Engineer: The target is a polyhydroxyalkanoic acid system protein from Bradymonadales.

Target sequence: MSDISIKRPHGMNTEEAKAKVHGIVADIEGEFPSLVNNISWNDDKSHAKVKGKGFTGQFQVTDSDVMIDIDLSLFARPFKGKVEERIVSRMSEYFG

Starting nanobody, numbered sequentially along its chain: DVQLVESGGGLVQAGGSLRLSCAASGFTGTPVYMYWGRQAPGKGREWVSGITARTGSTAYASSVKGRFTISRDNAKNTLYLQMNNLKPEDTALYYCARFVRGRSGRVYTYWGQGTQVTVSS

Co-folded model of the target and the binder:
Amino acid sequence: MSDISIKRPHGMNTEEAKAKVHGIVADIEGEFPSLVNNISWNDDKSHAKVKGKGFTGQFQVTDSDVMIDIDLSLFARPFKGKVEERIVSRMSEYFG
Amino acid sequence: DVQLVESGGGLVQAGGSLRLSCAASGFTGTPVYMYWGRQAPGKGREWVSGITARTGSTAYASSVKGRFTISRDNAKNTLYLQMNNLKPEDTALYYCARFVRGRSGRVYTYWGQGTQVTVSS
């Protein structure tokens, strides 16, 4: 079970939702360039894997939902609340 | 008035090239992400390529990678898609889109009307 798991309906066209998740991932990379080591996308852009210093994350889009799962290293776990708050904020900026 | 206007579509033979443009005007918010999508007859929308506003980092759908190149000219506020080695399956309405962050932090999506690309065999 991931340290942070967020699932919410997106209520829009799936390709629009995928584009918004791509935007969120790009925002995170731009905001924290020294922390993000690698971002990889599957072929249809429904799934991103993000690896960084002290964390790994998965961003997934289905026909109905956006799902985010973050695993934190032992040393990063004290920041779980702040990490979760930031992700929720980004989701709200893009999805309402 | 906020506008995204695509141009550069048309009829081209397979193997040919086209360059699409998307001119943006009237925006007061901060762009975050810009992208091209397409919609083929009888199919859903497909994301084609995107570019981040801050860093210029690009990404491509696997079906177009190596053939299409996204770029921008910030002075002209214009997004481009260079399409090389075109195939009949690239036939679609191509549209640009932009994510823009307003002063509240909310991100808004804007869409162009699209430009038709038709690739003949």

Analyst: All structures and changes in binding here are computed predictions, with no measurement to confirm them.

Engineer: What does V32Y+Y33R do in the binder's CDR1?

Analyst: It gives a poorer predicted binder than the start, our reference. Y33 lies against target H22 and hydrogen-bonds to it, while V32 only grazes target D27 and Y94. The variant has no reliable pose, so losing the H22 contact is only a possible cause.

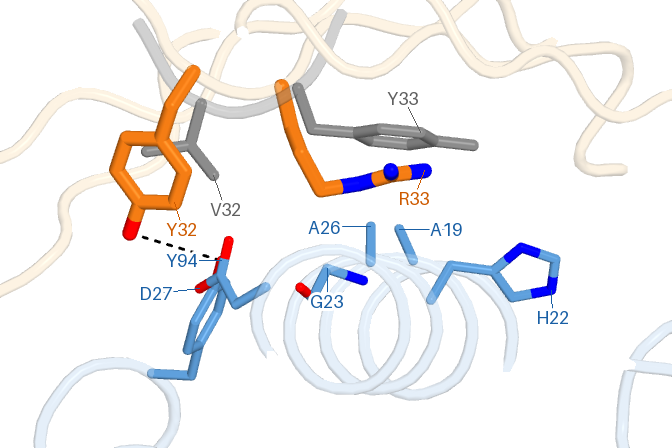
V32Y+Y33R near target H22, D27 and Y94, with old side chains in gray, new ones in orange and target residues in blue. Each close-up shows one of several predicted models, with close polar atoms joined by dashes; the text follows the consensus of the predictions, so the two can differ.

Engineer: And Y33R+R106K?

Analyst: The modelled interaction gets weaker, and the pose is again uncertain. R106, in CDR3, has only marginal contact with target E93 and G96. Both variants share Y33R, which suggests that flexible arginine cannot replace a tyrosine ring against the target's histidine, though neither isolates it.

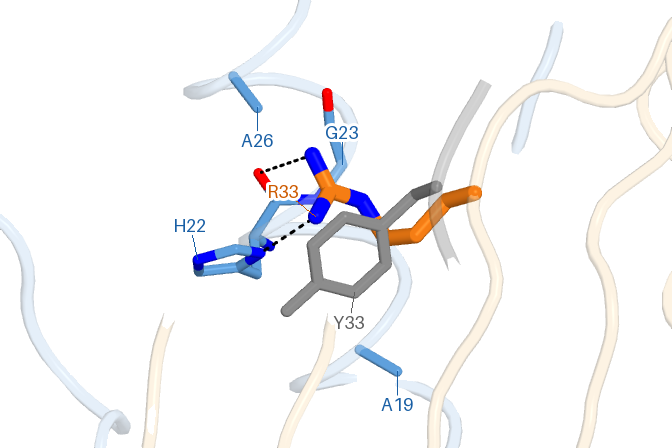
Y33R beside target A19, H22, G23 and A26.

Engineer: What about R101E+R106K in CDR3?

Analyst: That is a large predicted loss. R101 forms salt bridges with target D27 and E93, despite the nearby positive charge of target R90. The variant cannot be placed with confidence, but glutamate would presumably repel both acids.

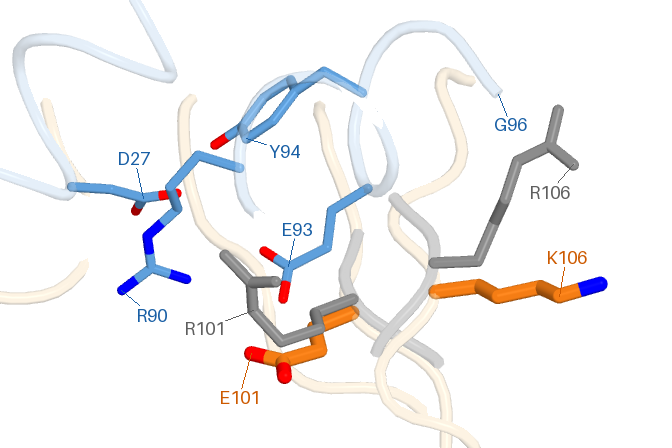
R101E+R106K laid onto the reference pose, near target D27, R90 and E93.

Engineer: How does T109F fare?

Analyst: It is predicted to diminish binding. This CDR3 threonine lightly touches target E16 and K20. A large nonpolar ring may suit those charged neighbours poorly, although there is no dependable pose to show it.

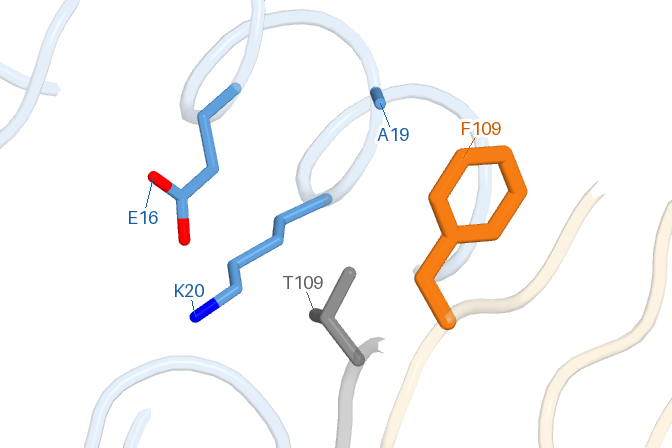
T109F near target E16, A19 and K20.

Engineer: What happens with V32I+V107W?

Analyst: It is a poorer predicted binder, with an unresolved pose. V107 in CDR3 rests against target E93 and Y94, and its backbone hydrogen-bonds to that of E93. Tryptophan may be too big for so close an approach, but V32I could also contribute.

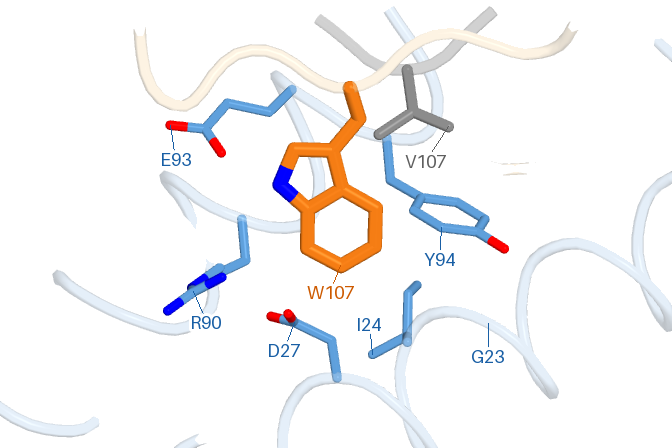
V107W near target D27, R90, E93 and Y94.

Engineer: And F99T in CDR3?

Analyst: The modelled interaction gets stronger, and this becomes the reference. F99 sits against target A19, K20, G23 and Y94, whereas threonine just brushes K20. Around target E15, binder Y35 gains a hydrogen bond and packing, and binder R45 a salt bridge, while binder W47 loses its backbone hydrogen bond. Removing the bulky ring may let the nanobody settle differently against the helix.

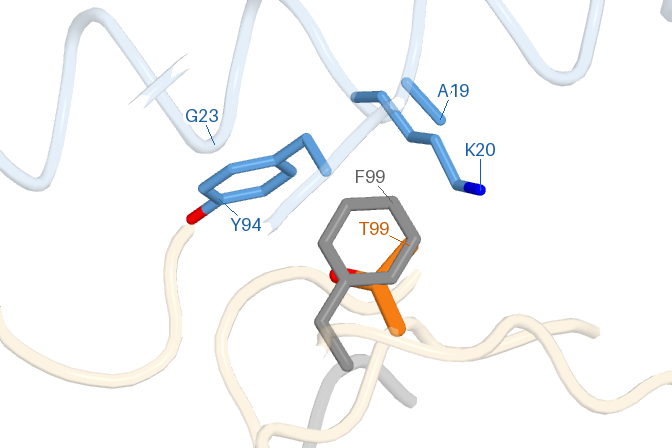
F99T among target A19, K20, G23 and Y94.

Engineer: From there, what does T99Y+R101N do?

Analyst: It is predicted to diminish binding sharply, leaving no trustworthy pose. Tyrosine puts a ring back near target K20, and asparagine lacks the charge and reach that link R101 to target D27 and E93. Either could be responsible.

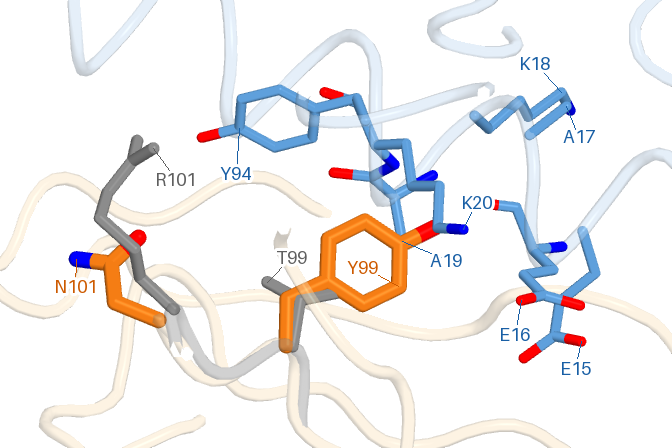
T99Y+R101N laid onto the reference pose, with target E15 through K20 and Y94.

Engineer: What about Y108P in CDR3?

Analyst: Predicted binding is about the same, so the reference stays. Y108 has no lasting target contact, and proline only skims target K20. Binder T109 switches its hydrogen bond from target E16 to K20. Hydrogen bonds from binder Y33 to target H22 and from the binder's Y60 backbone to target K45 disappear, with no evident net cost.

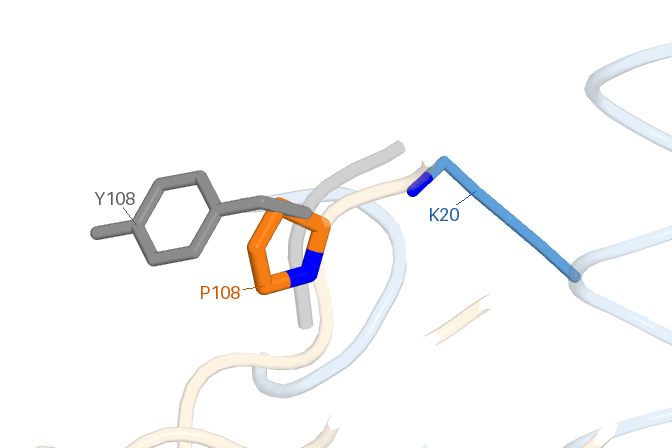
Y108P beside target K20.

Engineer: How does V32I+R106P compare?

Analyst: It is a far poorer predicted binder, and its placement is uncertain. In the reference, V32 rests on target G23, and R106 grazes target S92, E93 and G96. Proline restricts the backbone and might disturb neighbouring V107's hydrogen bond to target E93.

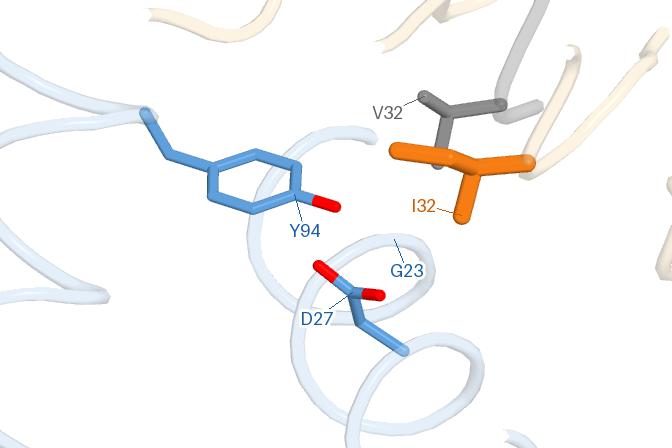
V32I near target G23, D27 and Y94.

Engineer: And R101Q+R106F?

Analyst: The modelled interaction gets much weaker, with no reliable pose. Glutamine can hydrogen-bond but cannot form R101's salt bridges to target D27 and E93. R106F removes another positive charge near that acidic patch, which may add to the cost.

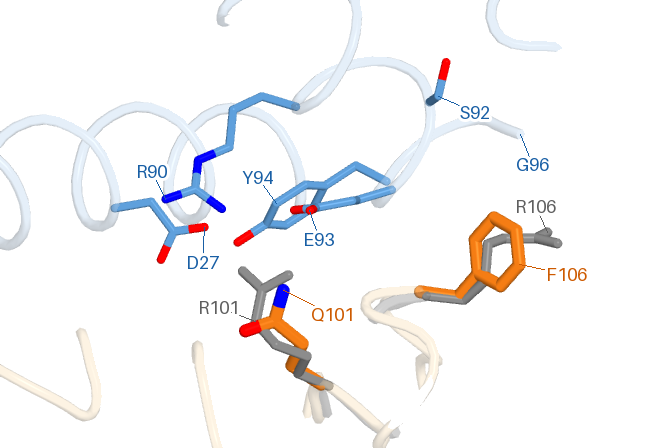
R101Q+R106F laid onto the reference pose, near target D27, S92, E93 and G96.

Engineer: What does S57R+T99L do?

Analyst: It is predicted to boost binding, and both substitutions are carried forward. S57 in CDR2 has no stable target contact, while arginine reaches target E29 to form a salt bridge. Leucine packs against target A19 and K20, perhaps filling space that threonine leaves without the bulk of a ring. Binder V107 loses its packing with target E93. This variant alone cannot divide the credit.

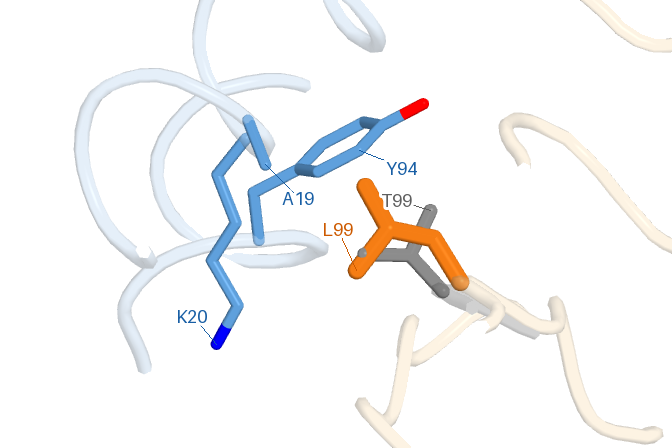
T99L beside target A19, K20 and Y94.

Engineer: What about R101N+R106A?

Analyst: That is a predicted loss. N101 holds no consistent target contact, so the bridges to target D27 and E93 are gone, while position 106 stays peripheral. Binder W47 gains packing with target K18, and binder Y95 a hydrogen bond to target E15, but these apparently do not compensate.

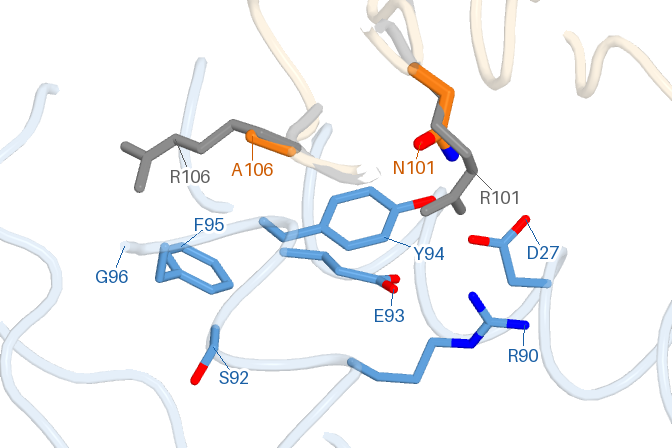
R101N+R106A near target D27, R90, S92 and E93.

Engineer: And V32I+M34I in CDR1?

Analyst: The modelled interaction is essentially unchanged, and neither is kept. I32 lies on target G23 as valine does, and neither residue at 34 engages the target. That suggests V32I's earlier partners, V107W and R106P, drive those losses, though the references differ.

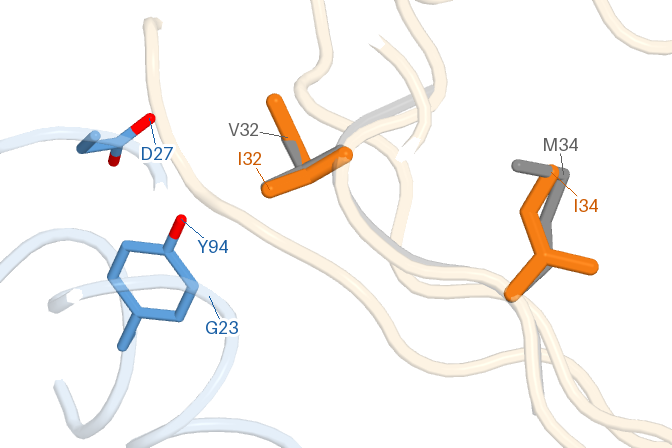
V32I+M34I with target G23, D27 and Y94.

Engineer: How does R101H+G105Y fare?

Analyst: It is a poorer predicted binder. Histidine hydrogen-bonds to target D27, but the salt bridges are lost, probably because it is shorter than arginine and mostly uncharged. CDR3 position 105 only brushes target E93, whether glycine or tyrosine.

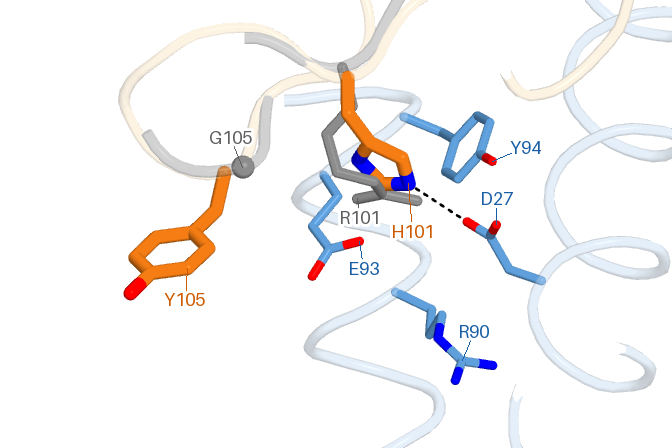
R101H+G105Y near target D27, R90, E93 and Y94.

Engineer: What happens with M34I+R57I?

Analyst: There is no clear predicted gain or loss, so the reference stands. Position 34 still makes no steady contact, and I57 only grazes target E29 in place of the salt bridge. That bridge therefore seems dispensable, which indirectly points to leucine in the S57R+T99L gain.

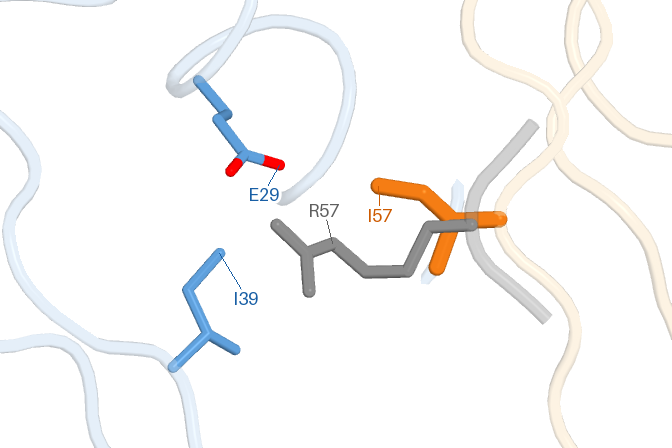
R57I near target E29 and I39.

Engineer: And V32T+T52A?

Analyst: It is a better predicted binder and becomes the reference. V32 rests on target G23, whereas threonine, similar in size but bearing a hydroxyl, hydrogen-bonds to target Y94. In CDR2, alanine keeps only a trace of T52's packing with target A26. Binder Y33 and W47 gain packing with target G23 and K18 respectively, and binder R54 hydrogen-bonds to the target's G30 backbone. The new hydroxyl, the room freed at 52, or both may account for the gain.

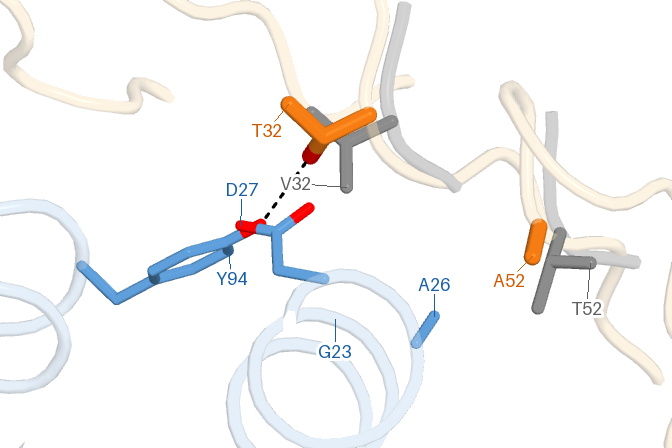
V32T+T52A near target G23, A26, D27 and Y94.

Engineer: What does L99K+T109V do?

Analyst: It brings a large predicted loss, without a dependable pose. L99 now packs against target K20 and Y94, so lysine would put like charges together. Valine lacks the hydroxyl with which T109 can hydrogen-bond to target E16. Both are plausible causes.

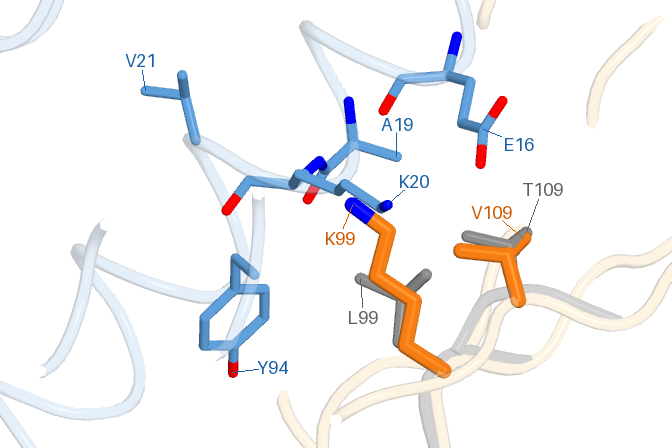
L99K+T109V laid onto the reference pose, near target E16, K20 and Y94.

Engineer: Which design is best overall?

Analyst: The one carrying V32T+T52A+S57R+F99L relative to the start. It is a far better predicted binder than the start, with a confidently modelled interface.

Its sequence: DVQLVESGGGLVQAGGSLRLSCAASGFTGTPTYMYWGRQAPGKGREWVSGIAARTGRTAYASSVKGRFTISRDNAKNTLYLQMNNLKPEDTALYYCARLVRGRSGRVYTYWGQGTQVTVSS

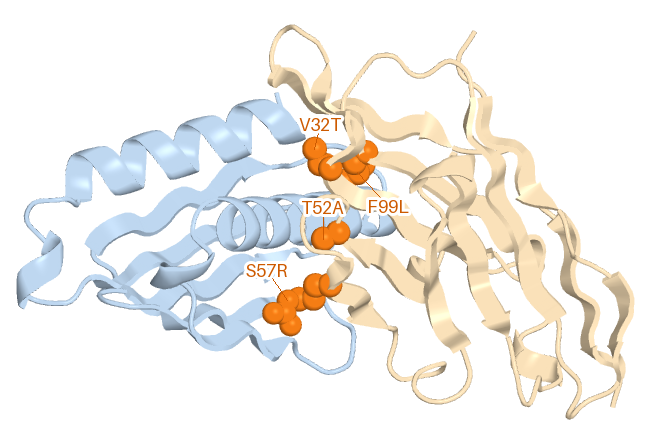
The final complex, with the target in pale blue, the binder in pale orange and side chains that differ from the start as orange spheres.

Engineer: So what does this target want from a binder?

Analyst: The predictions most consistently favor arginine at binder position 101, bridging target D27 and E93. Every variant replacing it fares worse, although each also carries another substitution. At 99 they favor a medium nonpolar side chain, leucine, against target K20 and Y94. They also favor tyrosine at 33 against target H22, and compact valine at 107, its backbone paired with target E93. Threonines at 32 and 109 supply hydrogen bonds to target Y94 and E16, the former favored together with alanine at 52.

In the model, binder Y35 and framework residues R45, W47 and Y95 gather around target E15, and binder W111 meets target E16, though no variant tests them. Positions 34, 57 and 108 appear tolerant of the substitutions tried. The predictions argue against phenylalanine at 99 or 109. Less certainly, because the evidence comes from paired substitutions, they also disfavor neutral or acidic residues at 101, arginine at 33, lysine at 99, proline at 106 and tryptophan at 107.